# Mutating an antibody Fv against phage tail protein gpX

The starting design was an antibody Fv set against the N-terminal region of phage tail protein gpX from Desulfarculaceae. All structures and binding outcomes here were computed, not measured, and reflect how a structure prediction model judged each interface.

Target sequence: MSARRHITSQGQTWDQIAHAIWGREDMTHHLLAANPSHRRTVIFAAGVELIVPALTPPASEEPPPWQQR

Starting Fv: VH: EVQLVQSGAEVKKPGESLKISCQAFGYSFTYYLIEWIRQMPGQGLEWIGLIDPLISNTNYNENFKGQATLSADKSSSTAYLQWSSLKASDTAMYFCARQDFDYYTTKGSSYWGQGTMVTVSS VL: DVVMTQTPLSLPVTPGEPASISCTSGQSLLNSDGNNYLHWYLQKPGQSPKLLIYKASNRDSGVPDRFSGSGSGTDFTLKISRVEAEDVGVYFCSQDLQLPYTFGQGTKLEIK

Predicted complex (target, then binder):
């Protein structure tokens, strides 16, 4: 599975969404790159569809590489 | 195979609460959104809301805010619909459905639970 | 709310004949990504709804090719080229572009 869908709640921001999904606000650029039609949005209304890209080479919840050994 | 299995039919009295379960099988539960839809007898479909099981993000039909509560338990791959203070007009078949997507965009909902009939009578 | 209006509401059909169902939305369902967020479902008697057509014109897996969808913006059509007995039930259009997601009233297809 390559990507998943996020439907915004009222008042969400890019960094809040990245934090909720990946635990990291510094991954916001991945959301922006996958959703160019919303690039000017600062604060989301409810119900906006965003594509959440897969960020790892398998689309899995594998531990970080330093925790696999 | 993808499957959503709902809890059994319930007979309730006005003022009682409701909790319906929807257990997912055959896919990664947190990867897809779950939506809830009801159908009053002989009537059309009415969207209640949706939940993202990964992060518990919810959106509700405004008509049901304050009555419906959606939740999900990742460990059991189960979504829940709770309904407070039932009225006779809440008699309906309640469905859960998995929202699908095709690469970048919506694909509607290909997988629905079997439905939970809820009868509210005095 | 985006109002979804279906016509007809009742559709008696002779087996082997074509059928056509119209769905009109109160607002455009054409998203900025070029897709129409309009889907068609069939609810056979005693069953849950089943997806037939997604994004106006795409058949879901396992749906016979006698079903086709067309339209864009506010006006959409589901066509059945040759109705079979197994096609009886209630057909719904739906939109998932704007919250709350909404459904048409349903079209009950029956065999004459």
């Amino acid at each position: 599975m390559s990507a998943r869908r996020h439907i915004t709640s009222q008042g969400q921001t890019w960094d809040q969404i990245a934090h909720a999904i990946w635990g990291r606000e510094d991954m916001t650029h991945h959301l922006l790159a996958a959703n160019p039609s919303h690039r000017r949005t600062v604060i989301f209304a409810a119900g906006v569809e965003l594509i959440v890209p897969a960020l790892t080479p398998p689309a899995s919840e594998e531990p970080p590489p330093w925790q696999q050994r | 195979e993808v499957q959503l299995v709902q809890s059994g039919a319930e007979v309730k009295k006005p003022g009682e609460s409701l909790k319906i379960s929807c257990q997912a099988f055959g896919y990664s539960f947190t990867y897809y959104l779950i939506e809830w839809i009801r159908q009053m007898p002989g009537q059309g479909l009415e969207w209640i809301g949706l939940i993202d099981p990964l992060i518990s993000n919810t959106n509700y039909n405004e008509n049901f805010k304050g009555q419906a509560t959606l939740s999900a338990d990742k460990s059991s791959s189960t979504a829940y619909l709770q309904w407070s203070s039932l009225k006779a007009s809440d008699t309906a078949m309640y469905f859960c459905a998995r929202q699908d997507f095709d690469y970048y965009t919506t694909k509607g909902s290909s997988y629905w639970g079997q439905g939970t009939m809820v009868t509210v009578s005095s | 709310d985006v109002v979804m209006t279906q016509t007809p509401l009742s559709l008696p059909v002779t087996p082997g004949e074509p059928a056509s169902i119209s769905c009109t939305s109160g607002q455009s369902l054409l998203n900025s990504d070029g897709n129409n967020y309009l889907h068609w479902y069939l609810q056979k008697p005693g069953q849950s709804p089943k997806l037939l057509i997604y994004k106006a014109s795409n058949r879901d897996s396992g749906v016979p090719d006698r079903f086709s969808g067309s339209g864009s913006g506010t006006d959409f059509t589901l066509k059945i080229s040759r109705v079979e007995a197994e096609d009886v039930g209630v057909y719904f259009c739906s939109q998932d572009l704007q919250l709350p997601y909404t459904f048409g009233q349903g079209t009950k297809l029956e065999i004459k």

Binder residues carry H: (heavy chain) or L: (light chain), and target residues have no prefix. Numbering runs sequentially along each chain, not by an antibody scheme.

The heavy chain made most of the contacts. H:Tyr31 lay against Met1 and Arg4, H:Asp52 formed a salt bridge with Arg4, and H:Phe101 covered Ala3 through Arg5. H:Asn57, H:Thr58 and H:Asn59 hydrogen-bonded along Ile7 through Ser9. From the light chain, L:Leu99 rested on Ala46 and Gly47, while L:Tyr37 and L:Asp33 sat by Glu49.

## H:Tyr32Phe and H:Thr106Arg

Phenylalanine in place of H:Tyr32 and arginine in place of H:Thr106 weakened the modelled interaction. The tyrosine had only grazed Met1, and the threonine's backbone had hydrogen-bonded to Glu49. Arginine might seem a natural partner for that glutamate, but the mutant could not be placed reliably, leaving the loss unexplained. The starting design was retained.

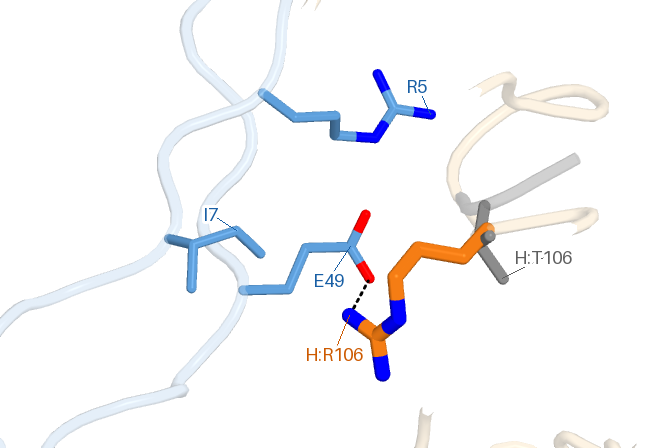
Arginine in place of H:Thr106 near Arg5, Ile7 and Glu49, with the old side chain gray, the new one orange and target residues blue. In every panel, a dashed line is a polar contact in that particular model; only those that persist from model to model count as bonds in the text.

## H:Leu33Asn, H:Ile55Gln and L:Asp96Ser

With asparagine in place of H:Leu33, glutamine in place of H:Ile55 and serine in place of L:Asp96, predicted binding became far weaker. H:Leu33 had touched Ile7, and H:Ile55 the helical Ala20 and Ile21, while L:Asp96 had no lasting contact. No dependable pose emerged. Polar amides probably suited those hydrophobic patches poorly, and the starting design stood.

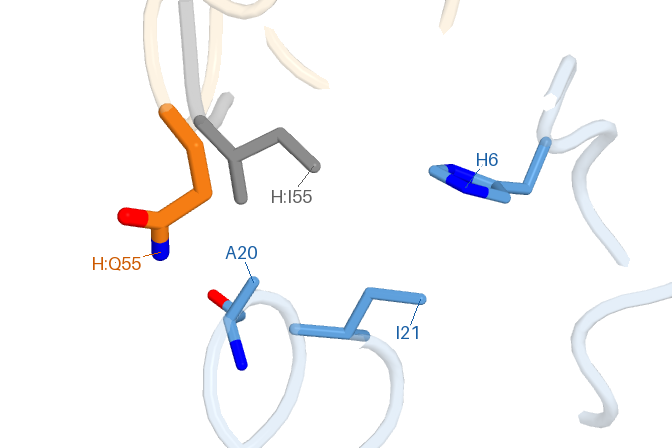
Glutamine in place of H:Ile55, laid onto the earlier pose beside His6, Ala20 and Ile21.

## H:Tyr103Asp and L:Tyr37Leu

Aspartate in place of H:Tyr103 and leucine in place of L:Tyr37 strengthened the modelled interaction, and both were carried forward. Where H:Tyr103 had brushed Ser2 and Ala3, the aspartate hydrogen-bonded to Ser2, and its backbone to Ser2 and Arg5. The neighbouring H:Asp102 backbone also gained a bond to Arg5.

L:Leu37 gave up the tyrosine's contacts with Glu49, and H:Gln99 lost its bond to Arg5. A smaller, acidic residue may have let CDR-H3 settle against this basic stretch, although neither mutation was tested alone.

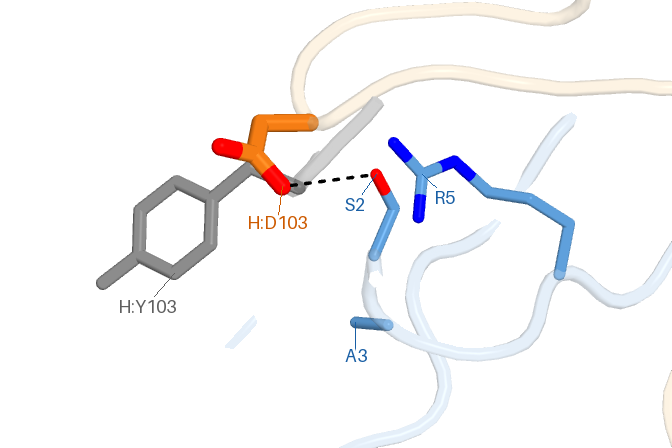
Aspartate in place of H:Tyr103, with Ser2, Ala3 and Arg5.

## H:Gln99Leu, L:Leu30Val and L:Asp33Asn

Leucine in place of H:Gln99, valine in place of L:Leu30 and asparagine in place of L:Asp33 gave a stronger modelled interaction, making this the best design so far. H:Gln99 had been only skimming Ile7, and none of the new residues touched the target consistently, so the contacts do not explain the gain. Removing a negative charge could have eased repulsion from Glu49, but L:Asp33 had already ceased to make steady contact.

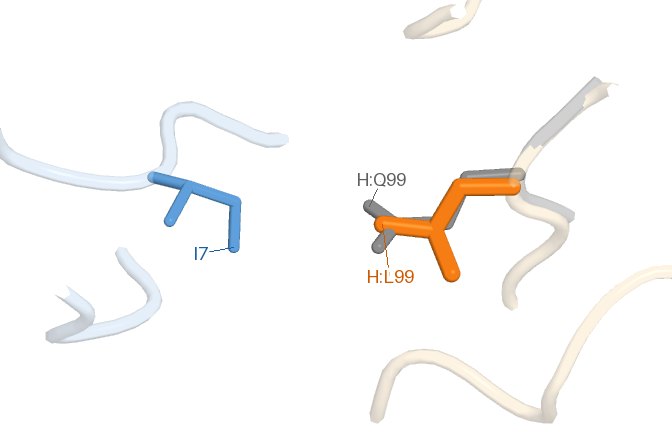
Leucine in place of H:Gln99, shown with Ile7.

## H:Leu54Ser and H:Thr106Lys

With serine in place of H:Leu54 and lysine in place of H:Thr106, the modelled interaction grew stronger, and both mutations were kept. The serine hydrogen-bonded to Arg4, where leucine had simply leaned on it. The lysine formed a salt bridge with Glu49, replacing threonine's packing and backbone bond. Meanwhile H:Phe101 left Arg4, gaining contact with Glu49 and a backbone bond to Ser2. Each mutation gave a charged target residue a polar partner, so either or both could have helped.

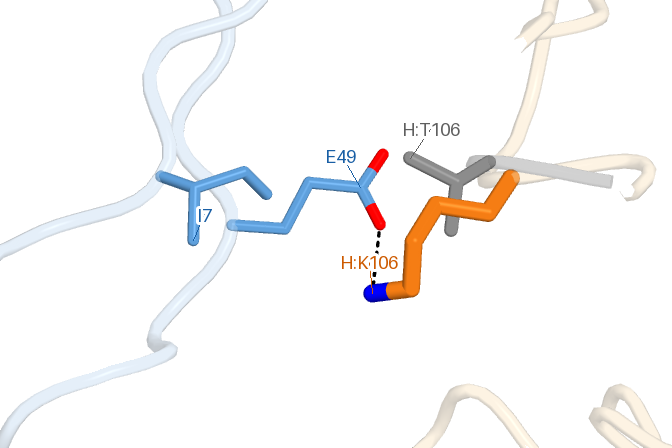
Lysine in place of H:Thr106, beside Ile7 and Glu49.

## H:Asn57Val, H:Asp102Gln and H:Tyr104Leu

Valine in place of H:Asn57, glutamine in place of H:Asp102 and leucine in place of H:Tyr104 left predicted binding far weaker than in the best design so far. Valine still touched His6 but lacked the amide that had bonded to Ser9, Gln12 and the Ile7 backbone. H:Gln102 lost the backbone bonds to Ser2 and Arg5. New packing between H:Leu104 and Arg5 apparently could not offset damage to both polar networks.

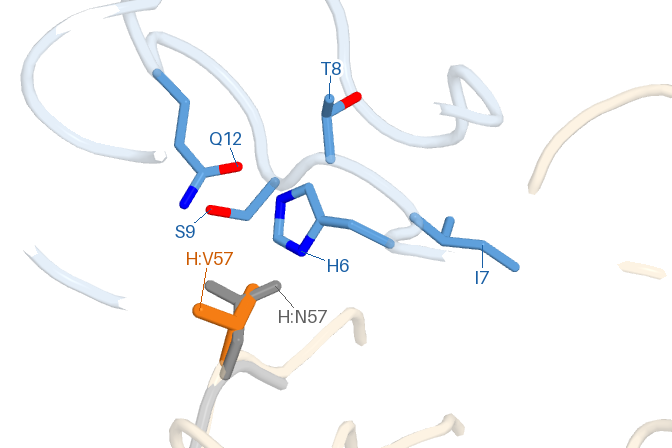
Valine in place of H:Asn57, with His6, Ile7, Thr8, Ser9 and Gln12.

## H:Tyr104Asp and H:Lys106Tyr

Aspartate in place of H:Tyr104 and tyrosine in place of H:Lys106 sharply weakened the modelled interaction. Position H:104, previously at the fringe of Arg5 and Glu49, gained a hydrogen bond to Ser2. However, the Glu49 salt bridge became a hydrogen bond, and H:Phe101 through H:Asp103 lost backbone bonds to Ser2 or Arg5. The loop may have suffered in both charge pairing and alignment.

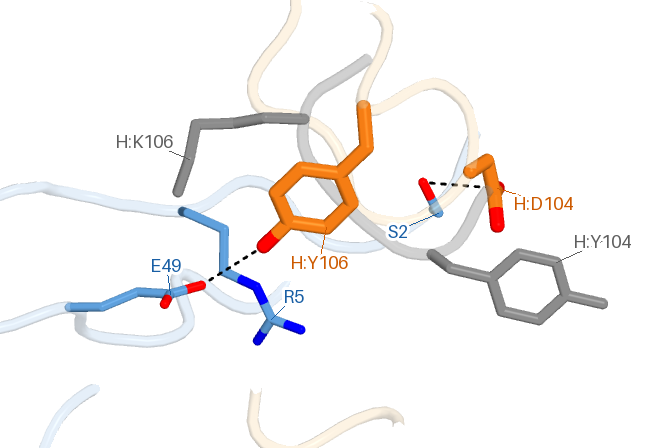
Tyrosine in place of H:Lys106 and aspartate in place of H:Tyr104 near Ser2, Arg5 and Glu49, with the old binder laid onto the new pose.

## H:Asp52Thr, H:Tyr104Thr and H:Thr105Glu

The mutant with threonine in place of both H:Asp52 and H:Tyr104, and glutamate in place of H:Thr105, had a far weaker modelled interaction. H:Thr52 engaged His6, but Arg4 lost its salt bridge and its bond to H:Ser54. H:Glu105 lost threonine's hydrogen bond to Glu49 and brought a like charge nearby, while H:104 stayed peripheral. Poorer charge matching at both sites is a plausible cause.

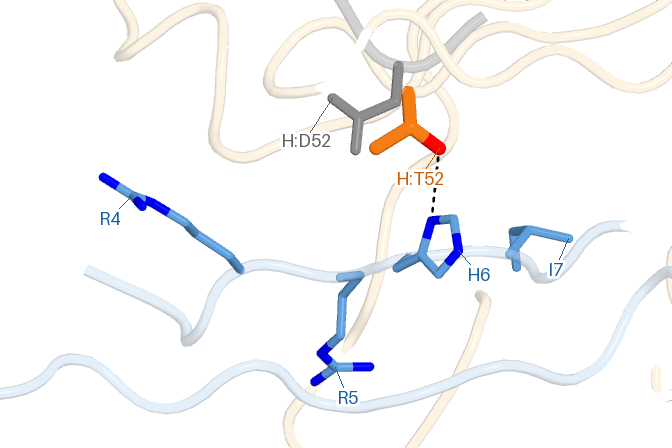
Threonine in place of H:Asp52, with Arg4, Arg5, His6 and Ile7.

## H:Ser54Gly, H:Asn59Val and H:Phe101Gly

Glycine in place of both H:Ser54 and H:Phe101, with valine in place of H:Asn59, made the computed interaction weaker. H:Gly54 no longer held Arg4, and H:Val59 traded a bond to the Thr8 backbone for packing against Ile7 and Gly47. H:Gly101 kept its backbone bond to Ser2 but had no ring to cover Arg5, Ile7 and Glu49. The binder shifted and lost the H:Asp52 salt bridge, perhaps because the missing side chains had helped position it.

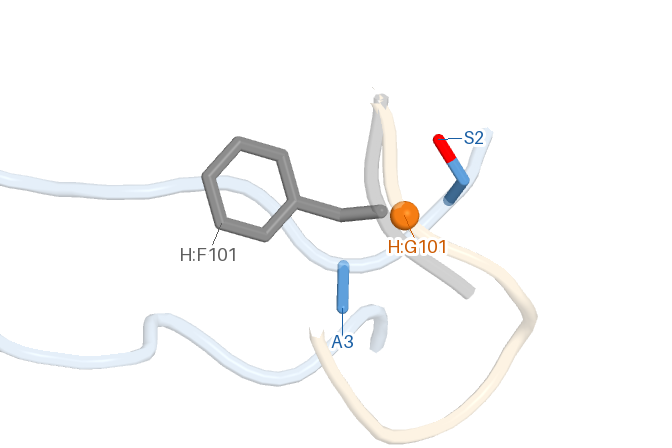
Glycine in place of H:Phe101 near Ser2 and Ala3, with the old binder laid onto the new pose.

## H:Asn57Lys and H:Asp103Arg

With lysine in place of H:Asn57 and arginine in place of H:Asp103, predicted binding fell steeply. The asparagine had bonded to Ile7, Ser9 and Gln12, and the aspartate's backbone to Arg5. The mutant's placement was uncertain, but long, positive side chains would be expected to fit badly along a strand bearing Arg4 and Arg5.

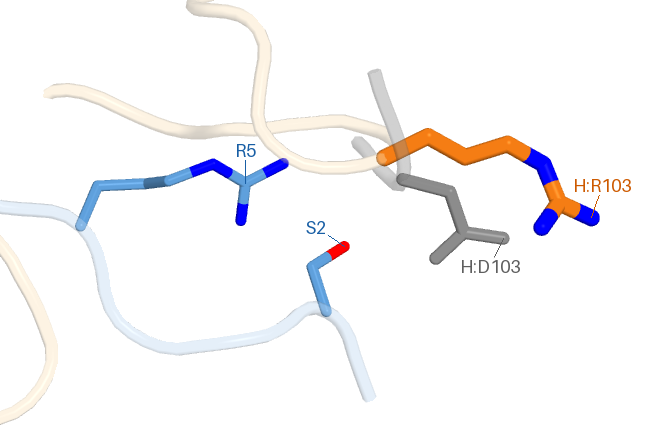
Arginine in place of H:Asp103, laid onto the earlier pose beside Ser2 and Arg5.

## H:Tyr31Asp and H:Leu33Trp

Aspartate in place of H:Tyr31 and tryptophan in place of H:Leu33 made the modelled interaction much weaker. The tyrosine had spanned Met1, Ala3 and Arg4 while bonding to the Ser2 and Arg4 backbone, and the leucine had met Ile7. Aspartate may have covered too little and tryptophan crowded the strand, though there was no trustworthy pose to check.

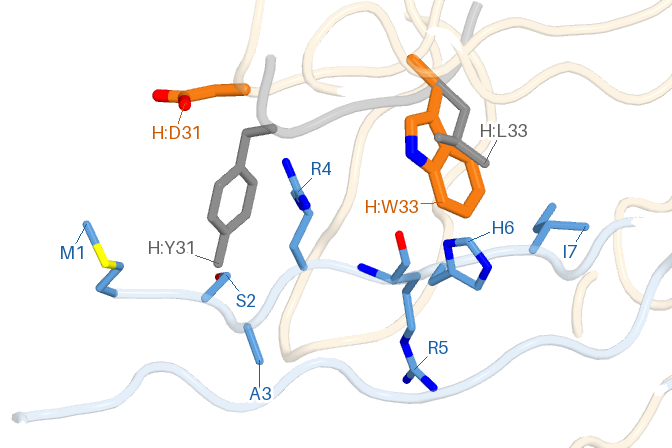
Aspartate in place of H:Tyr31 and tryptophan in place of H:Leu33, along Met1 through Ile7.

## H:Asp102Ala and H:Lys106Thr

Alanine in place of H:Asp102, together with the original threonine in place of H:Lys106, greatly weakened the computed interaction. Threonine recovered its backbone bond to Glu49 at the cost of the salt bridge. Alanine lost the backbone bonds to Ser2 and Arg5, as glutamine had. Since either could in principle make those bonds, the aspartate side chain may have helped shape the loop.

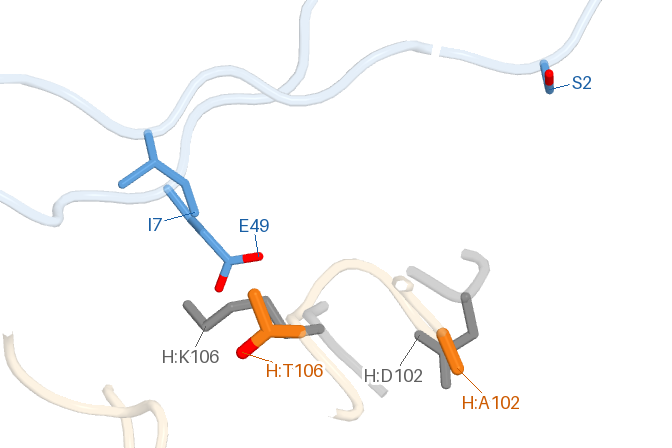
Threonine in place of H:Lys106 and alanine in place of H:Asp102, with Ser2, Ile7 and Glu49.

## H:Tyr31Thr and H:Ile55Val

Threonine in place of H:Tyr31 and valine in place of H:Ile55 produced a far weaker modelled interaction. Valine preserved the packing against Ala20 and Ile21, whereas threonine reduced tyrosine's broad hold on the N-terminus to a glancing touch on Arg4. That points to the lost tyrosine as the likelier cause, without isolating it.

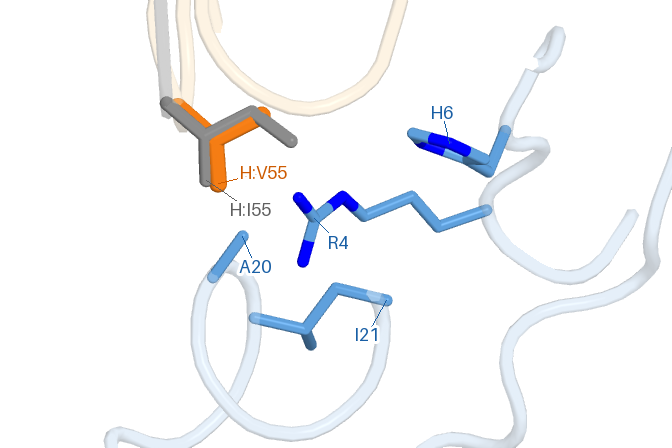
Valine in place of H:Ile55, with Arg4, His6, Ala20 and Ile21.

## H:Asn59Gly and H:Tyr104Arg

With glycine in place of H:Asn59 and arginine in place of H:Tyr104, the modelled interaction became much weaker. Glycine removed the side chain that had bonded to the Thr8 backbone, and arginine added positive charge where tyrosine had lightly met Arg5 and Glu49. The complex was too uncertain to show which mattered.

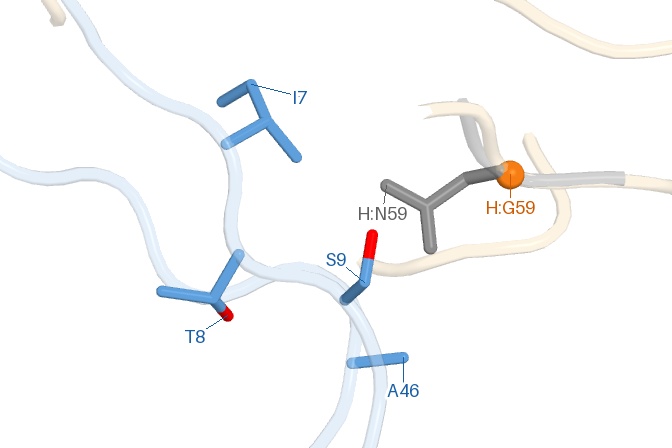
Glycine in place of H:Asn59, laid onto the earlier pose near Ile7, Thr8, Ser9 and Ala46.

## H:Asn57Glu and L:Leu99Tyr

Glutamate in place of H:Asn57 and tyrosine in place of L:Leu99 weakened predicted binding by a wide margin, and no reliable arrangement emerged. Unlike asparagine, a charged glutamate side chain cannot donate hydrogen bonds, which may have broken the network around Ile7, Ser9 and Gln12. Tyrosine may also have been too bulky for leucine's seat on Ala46 and Gly47.

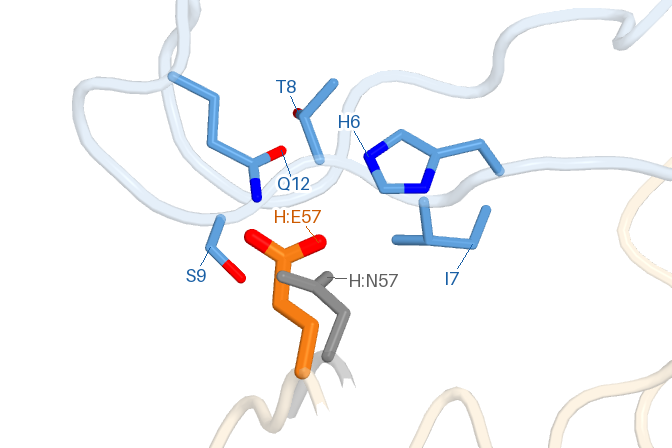
Glutamate in place of H:Asn57, laid onto the earlier pose near His6 through Ser9 and Gln12.

## The best design and what gpX favors

The best design overall carried H:Ser54, H:Leu99, H:Asp103, H:Lys106, L:Val30, L:Asn33 and L:Leu37. Its interface was confidently predicted, and its modelled interaction was far stronger than the starting design's.

Final Fv: VH: EVQLVQSGAEVKKPGESLKISCQAFGYSFTYYLIEWIRQMPGQGLEWIGLIDPSISNTNYNENFKGQATLSADKSSSTAYLQWSSLKASDTAMYFCARLDFDDYTKKGSSYWGQGTMVTVSS VL: DVVMTQTPLSLPVTPGEPASISCTSGQSLVNSNGNNLLHWYLQKPGQSPKLLIYKASNRDSGVPDRFSGSGSGTDFTLKISRVEAEDVGVYFCSQDLQLPYTFGQGTKLEIK

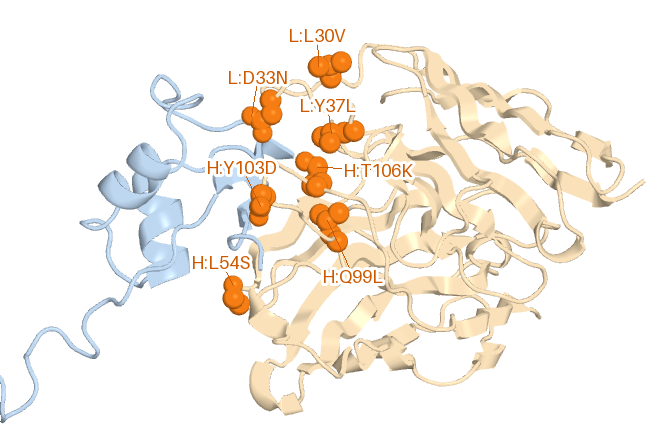
The whole final complex, with the target pale blue, the binder pale orange and side chains that differ from the start as orange spheres.

The predictions favored a binder that followed the target's N-terminal stretch with hydrogen bonds, from the amides of H:Asn57 and H:Asn59 and from the backbone of H:Phe101, H:Asp102 and H:Asp103. They also favored partners for the target's charges: aspartate at H:52 and serine at H:54 for Arg4, and threonine at H:105 and lysine at H:106 for Glu49. Positive charge at H:106 was no guarantee, since the mutant carrying arginine there fared worse.

The preferred packing came from aromatic rings at H:31 and H:101 and aliphatic side chains at H:33, H:55 and L:99. The predictions argued against shrinking those rings, making the aliphatic sites polar or much bulkier, replacing H:Asn57 or H:Asp102, and breaking either salt bridge. Because every mutant combined mutations, each single-position preference remains an inference.